Designing a nanobody against an archaeal antibiotic biosynthesis monooxygenase

A phenylalanine on a strand near the end of the target, an archaeal antibiotic biosynthesis monooxygenase, offers its ring to several residues of the starting nanobody at once. Neighbouring strands, helices and a proline-containing loop complete the site. All structures and outcomes described here come from computation, and none has been measured experimentally.

Target sequence: MTITLIATMSIREGMMEDAKKALKEGVPKVLANEPGLLEYSPHTVGGKGNENLIIFYEIYKDQEAQKIHGENQRKFDFMHTFGRYVDRNVPVDFKFCSKIL

Starting nanobody: QVQLQESGGGLVQAGGSLRLSCAASGRTSSINYMGWFRQAPGKEREFVAAVDTGFGWTYNADSVKGRFTISRDNAKNTVSLQMNSLKPEDTAVYYCAAGTSSGLSSDDYAYWGQGTQVTVSS

In silico complex, binder last:
């Protein structure tokens, strides 16, 4: 059974372009290295007041794929470099989701 | 169901250090945050520190920044709170907490330990 996760984070003021650059370089490498990660796509958020938000839409094949992604995320420099642009004073919002259809 | 077990509380003199530990067991796969809250007599429970289980990023209350460090050991289900430069106002019951929500409010945490007393004497 697949696992759907939506993660929302705030980017530090003035750092959104740097964050986007890091994501453009890093996300394809994560996808290429993790066949069980079915969806891994960062998005900007429209609307006034949302200028510094990034939402990751993530779908894992199963719990093993989710575990592998977590281990890789902590091991690889991508999250270290991208993480520099995240406002660490705002906790990441994690929501596990279930499809209705 | 998640069970949390604190350890490491005790009596320490002002300026001293203490390390708290919390072990989580049970269905831990959907836990996104583990952290510490404290409650002094006659006061509301307040946030101390948390670590997210995704990135391993840490969050500290302003009152303890620079003095307390939360960490997760190599086993993902255990967190510790290193408390340095302790002050008498740090005296409280310290609770380990775990949750699936992103907040730093006690309302964002579904699972709680029984608490461990920390007493800081002058």
């Amino acid at each position: 059974m697949t696992i759907t996760l939506i993660a929302t984070m705030s980017i530090r003021e003035g750092m959104m372009e740097d964050a986007k650059k890091a994501l453009k370089e890093g996300v394809p490498k994560v996808l290429a290295n993790e066949p069980g990660l079915l969806e891994y796509s960062p998005h900007t958020v429209g609307g006034k007041g949302n200028e510094n938000l990034i939402i990751f839409y993530e779908i894992y094949k199963d719990q093993e794929a989710q575990k592998i992604h977590g281990e890789n995320q902590r091991k690889f420099d991508f999250m270290h470099t991208f993480g520099r642009y995240v406002d660490r004073n705002v906790p990441v919002d994690f929501k596990f989701c279930s499809k209705i259809l | 169901q998640v069970q949390l077990q604190e350890s490491g509380g005790g009596l320490v003199q002002a300026g001293g250090s203490l390390r708290l530990s919390c072990a989580a067991s049970g269905r831990t796969s959907s836990i996104n945050y583990m952290g510490w809250f404290r409650q002094a007599p006659g006061k509301e429970r307040e946030f101390v520190a948390a670590v997210d289980t995704g990135f391993g990023w840490t969050y500290n209350a302003d009152s303890v920044k620079g003095r307390f460090t939360i960490s997760r050991d190599n086993a993902k289900n255990t967190v510790s709170l290193q408390m340095n430069s302790l002050k008498p106002e740090d005296t409280a019951v310290y609770y380990c907490a775990a949750g699936t929500s992103s907040g730093l409010s006690s309302d964002d945490y579904a699972y709680w330990g029984q608490g461990t007393q920390v007493t800081v004497s002058s």

Numbering runs sequentially along each chain, without an antibody numbering scheme. That phenylalanine is target Phe94, touched by binder Asn32 and Tyr33 in CDR1 and Asp52 and Phe55 in CDR2, while CDR3 lies against target Pro91 and Asp93. Each trial alters the working design, meaning the best nanobody so far, and is compared with it.

Trial 1 combines F55R in CDR2 with S101T in CDR3 and is predicted to bind worse. Binder Phe55 originally sits among target Met9, Gln73, Met79, Val92 and Phe94, whereas binder Ser101 has no stable contact. The variant cannot be placed reliably on the target. A charge in those largely nonpolar surroundings is a plausible cause, though the two substitutions are not separated. Both are dropped.

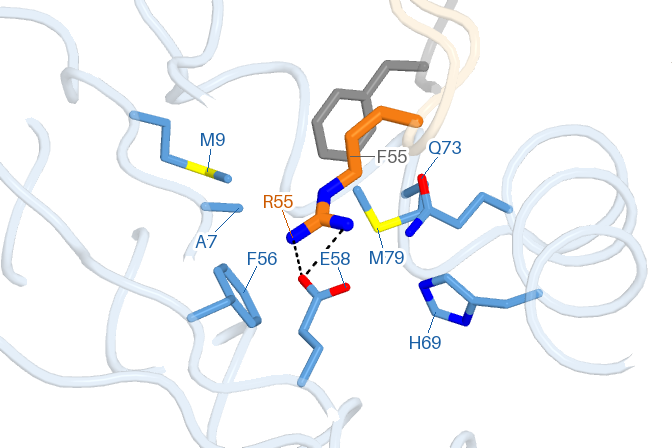
F55R near target Met9, Gln73 and Met79, with the old side chain gray, the new one orange and target residues blue. In every panel, a dashed line is a polar contact in that particular model; the text counts only contacts that most of the models share.

Trial 2 pairs F55Y with T58P, both in CDR2, and is predicted to be neutral. The tyrosine keeps most of the phenylalanine's contacts, trades target Met79 for Ala7 and hydrogen bonds to target Glu58. Binder position 58 makes no lasting contact either way. Meanwhile, the backbone of binder residues 53 and 54 loses its hydrogen bonds to target Arg74 and Gln73, so gains and losses may cancel. The working design stays as it is.

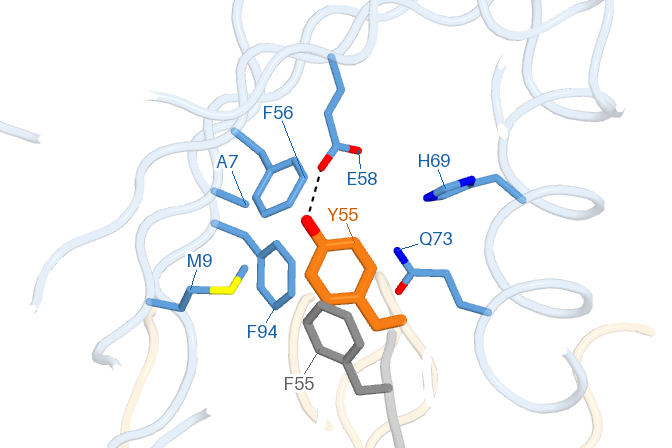
F55Y with target Ala7, Met9, Glu58, Gln73 and Phe94.

Trial 3 makes G54W in CDR2 and L104F in CDR3, and the pair is expected to help. Binder Gly54 offered only a backbone hydrogen bond to target Gln73. Tryptophan fills a pocket lined by target Leu5, Tyr60, Gln66, His69, Gly70, Gln73, Phe94 and Phe96. Binder Phe104 keeps the leucine's contact with target Pro91 and adds Asn89. Binder Arg72 also no longer lies close to the like-charged target Arg74. Filling the pocket looks like the main gain, but this trial cannot divide the credit. Both substitutions are carried forward.

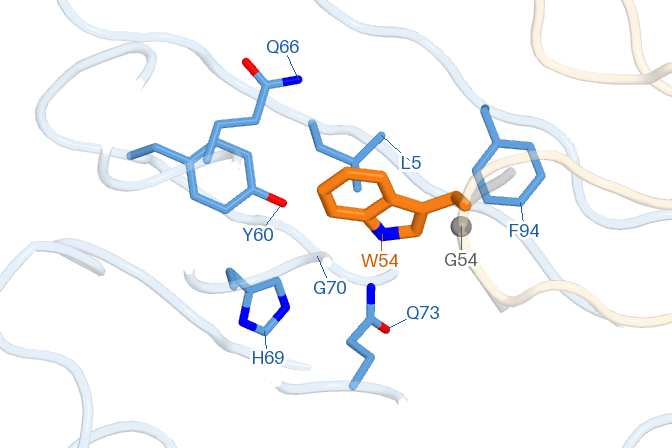
G54W among target Leu5, Tyr60, Gln66, His69, Gln73 and Phe94.

In trial 4, T100F in CDR3 leaves predicted binding about the same. Threonine only grazes target Phe94, and phenylalanine does no more. A larger hydrophobic group seems to add little unless it reaches the target, and it is not kept.

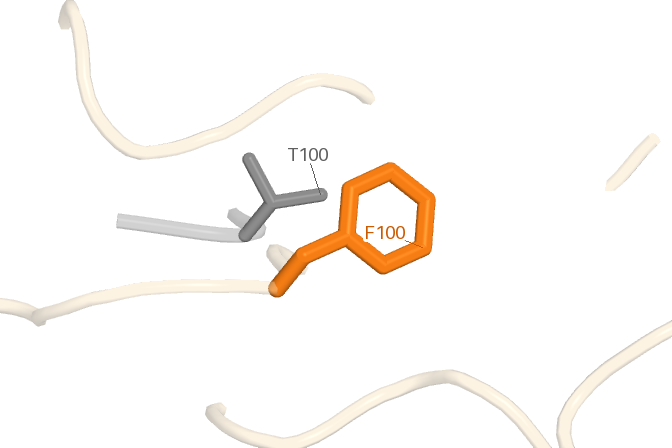
T100F, with no target residue near enough to be drawn.

Trial 5, Y59R in CDR2, is predicted to be neutral. Both side chains rest against target Arg88, suggesting that a long arginine can supply much the same packing as the ring. Binder Arg72 also comes close to target Arg74 again. The binder retains Tyr59.

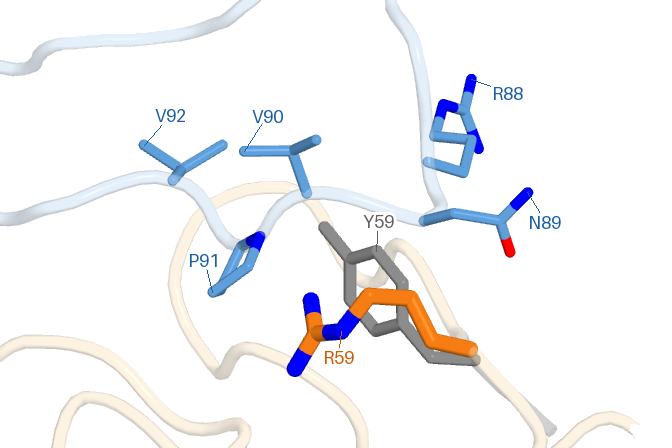
Y59R beside target Arg88, Asn89 and Pro91.

Trial 6 makes D52T in CDR2, which is expected to hurt badly. Binder Asp52 lies against target Phe94, and with threonine no dependable binding arrangement emerges. That one contact does not explain so large an effect, although aspartate may help shape the loop. Asp52 stays.

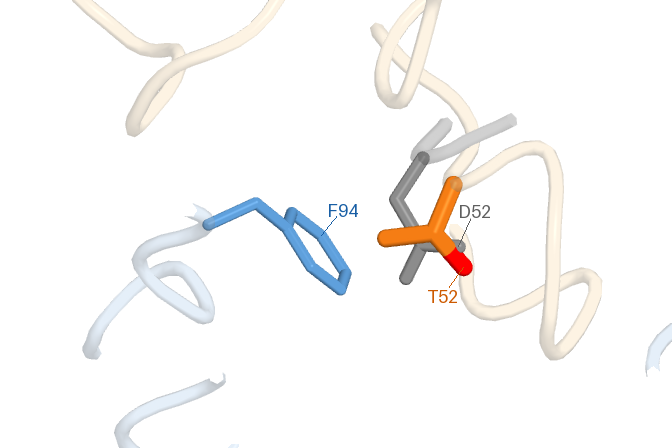
D52T next to target Phe94.

In trial 7, W54L is predicted to be strongly deleterious. The binder's tryptophan spans the pocket from target Leu5 and Tyr60 to Phe94 and Phe96, while the leucine variant has no reliably modelled position. Leucine is also hydrophobic, so its smaller size and lack of a flat ring are the likely problems. It is discarded.

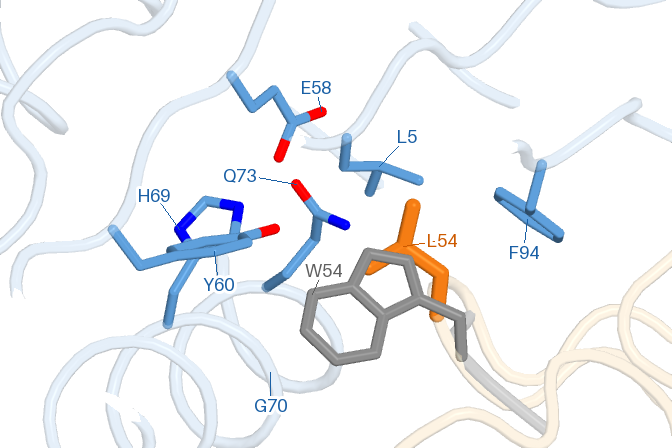
W54L with target Leu5, Tyr60, His69, Gln73 and Phe94.

Trial 8 makes F55Y alone and is predicted to bind far better. Tyrosine keeps the contacts with target Met9, Gln73, Met79 and Phe94, giving up Val92. The new hydrogen bonds appear elsewhere, from the backbone of binder Thr58 to target Arg88, and from binder Ser102 to the backbone of target Val92 and Phe94. The hydroxyl shows no bond to target Glu58 here, so the benefit may come from a subtle reseating of the nanobody. Trial 2 included Pro58 and lacked Trp54 and Phe104 in the binder, which may account for its different outcome. Tyr55 joins the working design.

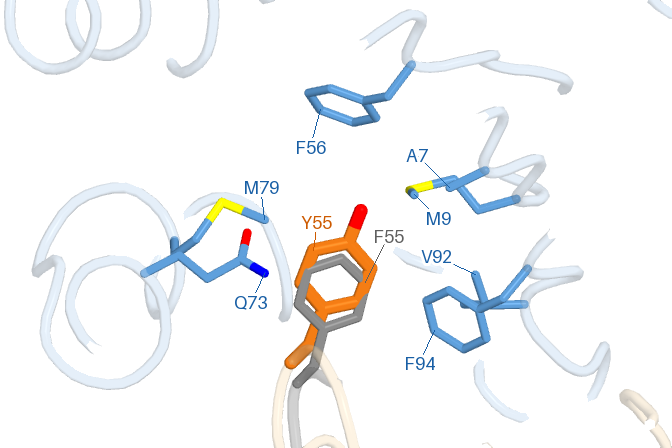
F55Y among target Met9, Gln73, Met79, Val92 and Phe94.

Trial 9 combines W54I and T58P, with a large predicted loss of binding. Isoleucine touches only target Phe94 and Phe96, leaving the rest of the pocket, and binder Tyr55 loses target Met9 and Met79. Proline preserves the backbone hydrogen bond to target Arg88. The vacated pocket is therefore the likelier cause, and neither substitution is kept.

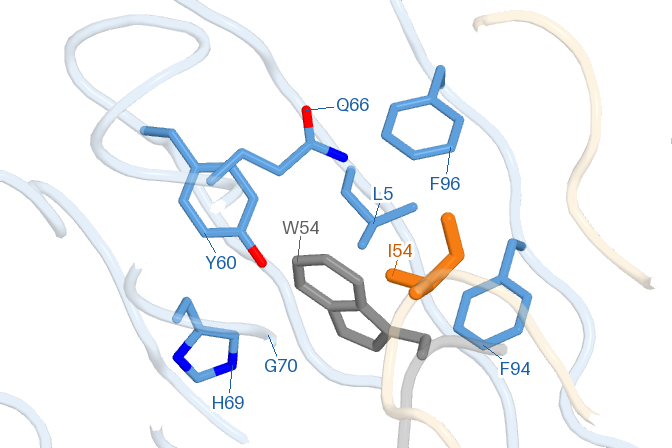
W54I with target Leu5, Tyr60, His69, Phe94 and Phe96.

In trial 10, S102I in CDR3 is expected to hurt greatly. Serine hydrogen bonds to the backbone of target Val92 and Phe94. Isoleucine lies against target Pro91, Val92 and Asp93 but has no hydroxyl, and the extra packing apparently cannot replace those bonds. Serine remains.

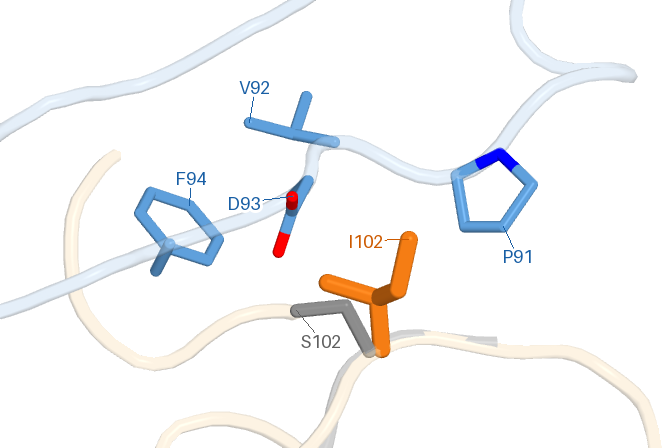
S102I along target Pro91, Val92, Asp93 and Phe94.

Trial 11, I31L in CDR1, makes no appreciable predicted difference. Neither isomer has a persistent contact with the target, which probably explains the indifference. The binder keeps Ile31.

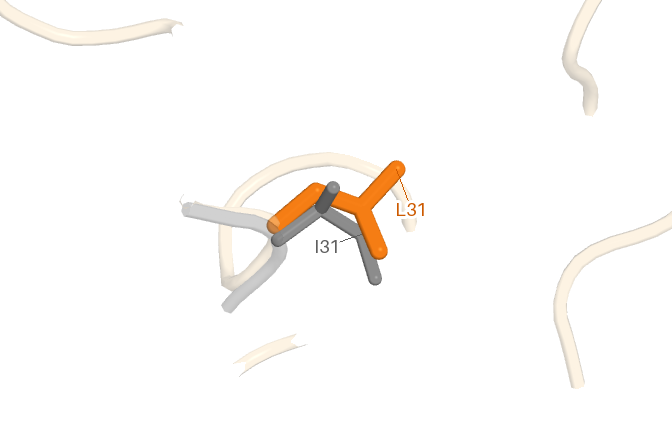
I31L, with no target residue within drawing range.

Trial 12 makes W54L, now alongside binder Tyr55, and is predicted to bind far worse. Leucine retains the backbone hydrogen bond to target Arg74 and touches Phe94 and Phe96, but loses the pocket's other walls. Binder Thr58 also loses its bond to target Arg88. Binder Tyr55 gains a hydrogen bond to target Glu58, evidently too little to compensate. Trp54 stays.

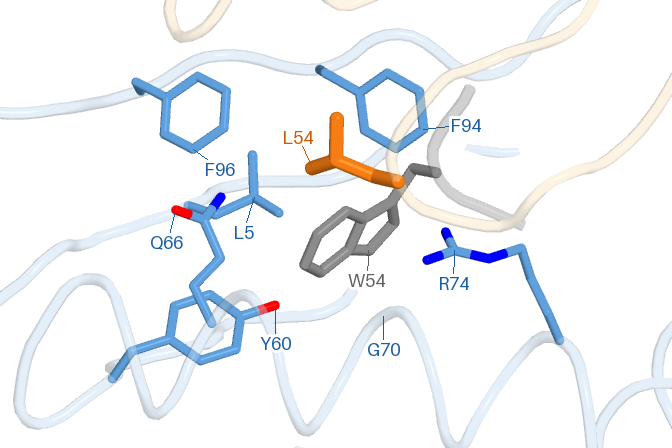
W54L with target Leu5, Tyr60, Arg74, Phe94 and Phe96.

In trial 13, S102T is predicted to be deleterious. Threonine keeps a hydroxyl, but it bonds to target Asp93 in place of the Val92 and Phe94 backbone, and it touches Pro91. The added methyl group may prevent the geometry that serine adopts. It is not taken up.

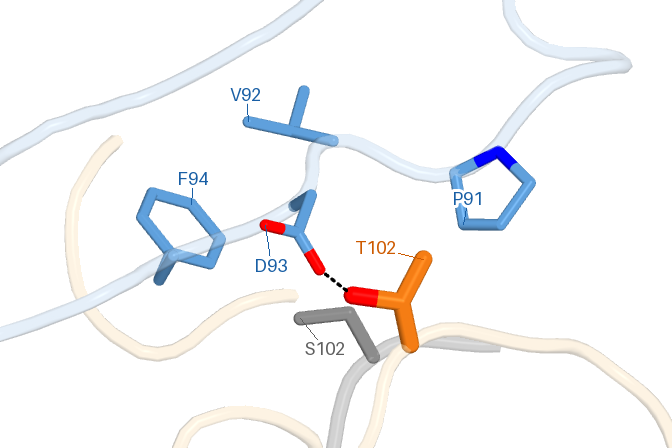
S102T beside target Pro91, Val92, Asp93 and Phe94.

Trial 14, G103L in CDR3, is expected to hurt severely. Glycine only brushes target Pro91, and leucine presses against it. However, binder Ser102 loses its bond to target Val92 and its packing on Asp93, and binder framework residue Lys65 loses a hydrogen bond to target Asn89. The loop probably needs glycine's smallness or flexibility, and Gly103 is retained.

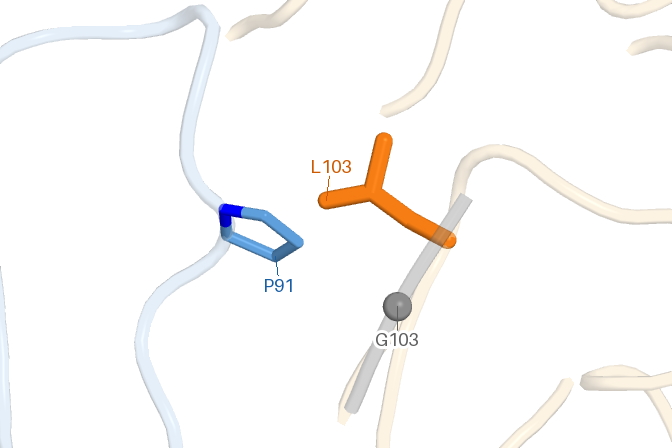
G103L against target Pro91.

Trial 15 makes N32L in CDR1 and is predicted to be beneficial. In the working design, asparagine touches only target Phe94, while leucine reaches both Phe94 and Phe96. A nonpolar side chain of similar size plausibly suits these two rings better than an amide does. Leu32 is carried forward.

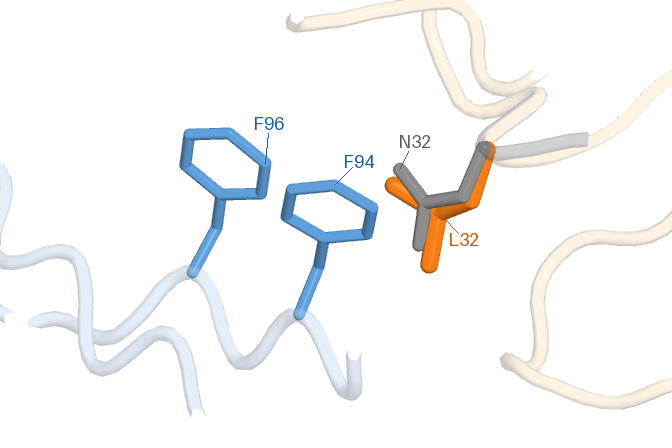
N32L against target Phe94 and Phe96.

Trial 16 pairs Y55W with Y59W and is predicted to bind much worse. The binder's tyrosines had lain against target Met9, Gln73, Met79 and Phe94 at position 55, and target Arg88 at position 59. The variant yields no trustworthy placement. Crowding at the more enclosed position 55 is a reasonable guess, but either tryptophan could be responsible. Both are dropped.

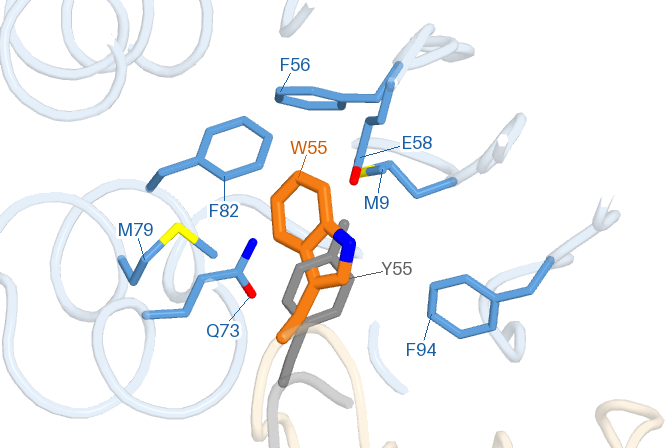
Y55W with target Met9, Gln73, Met79 and Phe94.

Trial 17 combines D52M and S102Q, and the predicted effect is strongly deleterious. Methionine still touches target Phe94, while glutamine exchanges serine's bonds to the target backbone for one to Asp93. Binder Trp54 also loses target Tyr60, Phe96 and its bond to Arg74. Both positions have proved sensitive on their own, so either substitution may contribute, and neither is kept.

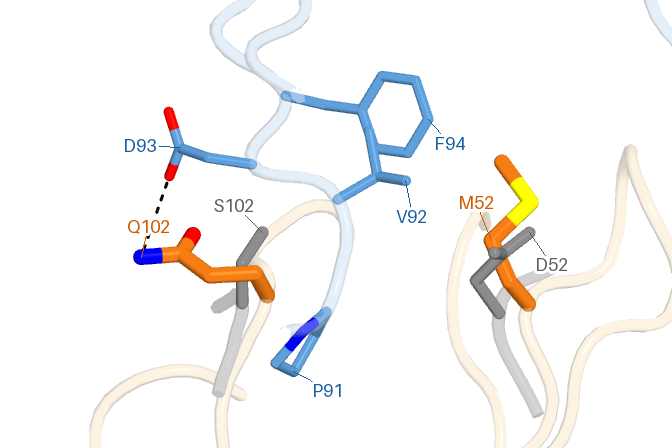
S102Q and D52M near target Pro91, Val92, Asp93 and Phe94.

In trial 18, Y55S is expected to hurt a great deal. Serine loses target Met9 and Phe94 and scarcely reaches Gln73 and Met79. Binder Trp54 shifts toward target Met9, Phe56 and Glu58, abandoning Tyr60, Gln66 and His69. This suggests that the ring at binder position 55 both fills its own space and holds its neighbour in place. Tyr55 remains.

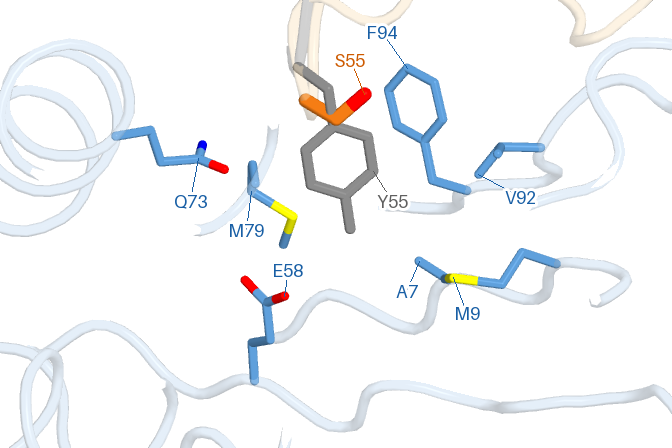
Y55S with target Met9, Gln73, Met79 and Phe94.

Trial 19, S102R, is predicted to bind far worse. Arginine forms a salt bridge with target Asp93 but gives up serine's two bonds to the target backbone. Binder Ser101 gains a backbone hydrogen bond to target Phe94, while binder Thr58 loses its bond to target Arg88. Complementary charge apparently does not make up for the lost fit, so serine stays.

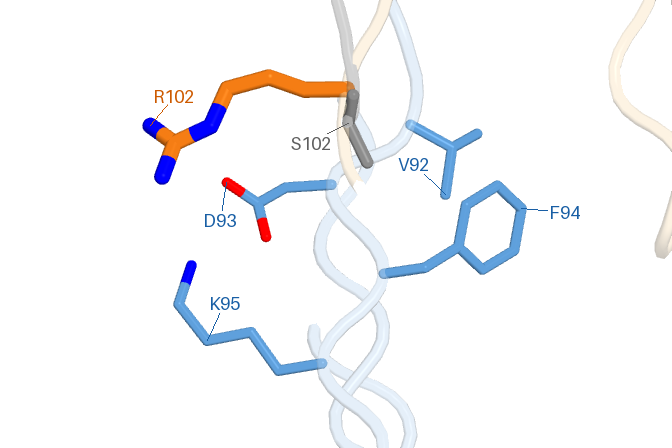
S102R beside target Val92, Asp93, Phe94 and Lys95.

The best design overall comes from trial 15 and carries N32L, G54W, F55Y and L104F. It is predicted to bind far better than the starting nanobody, with a confidently modelled interface.

Final nanobody: QVQLQESGGGLVQAGGSLRLSCAASGRTSSILYMGWFRQAPGKEREFVAAVDTWYGWTYNADSVKGRFTISRDNAKNTVSLQMNSLKPEDTAVYYCAAGTSSGFSSDDYAYWGQGTQVTVSS

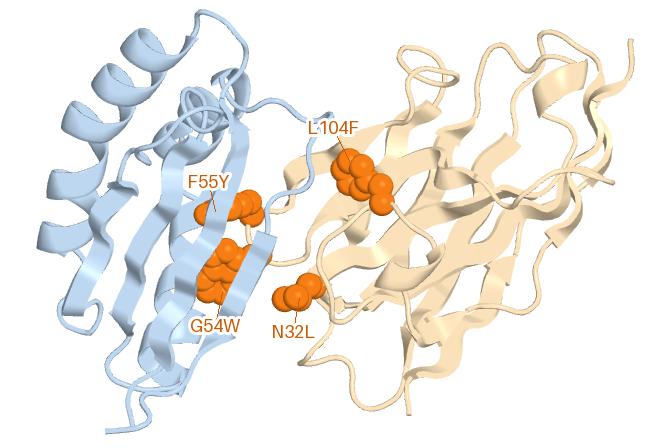
The final complex, with the target pale blue, the binder pale orange and side chains that differ from the start shown as orange spheres.

The predictions favor a binder that surrounds target Phe94 with well-fitted, mostly hydrophobic side chains. CDR2 carries much of the interface, with tryptophan at binder position 54 filling the pocket by target Leu5, Tyr60 and His69, and tyrosine at 55 against target Met9 and Met79. Binder Trp57 and Tyr33 add broad packing and a bond to the target backbone, respectively, though neither is varied here. Leucine at binder position 32 suits target Phe94 and Phe96. Binder Phe104 covers target Asn89 to Pro91, but its separate contribution is unknown.

The predictions also favor keeping binder Asp52, Gly103 and Ser102, whose small polar side chain reaches the backbone of target Val92 and Phe94. They argue against smaller aliphatic residues at binder position 54, loss of the ring at 55, and extra bulk at 102 or 103, even when it brings a new contact or salt bridge. The substitutions tried at binder positions 31, 59 and 100 on their own offer no predicted gain.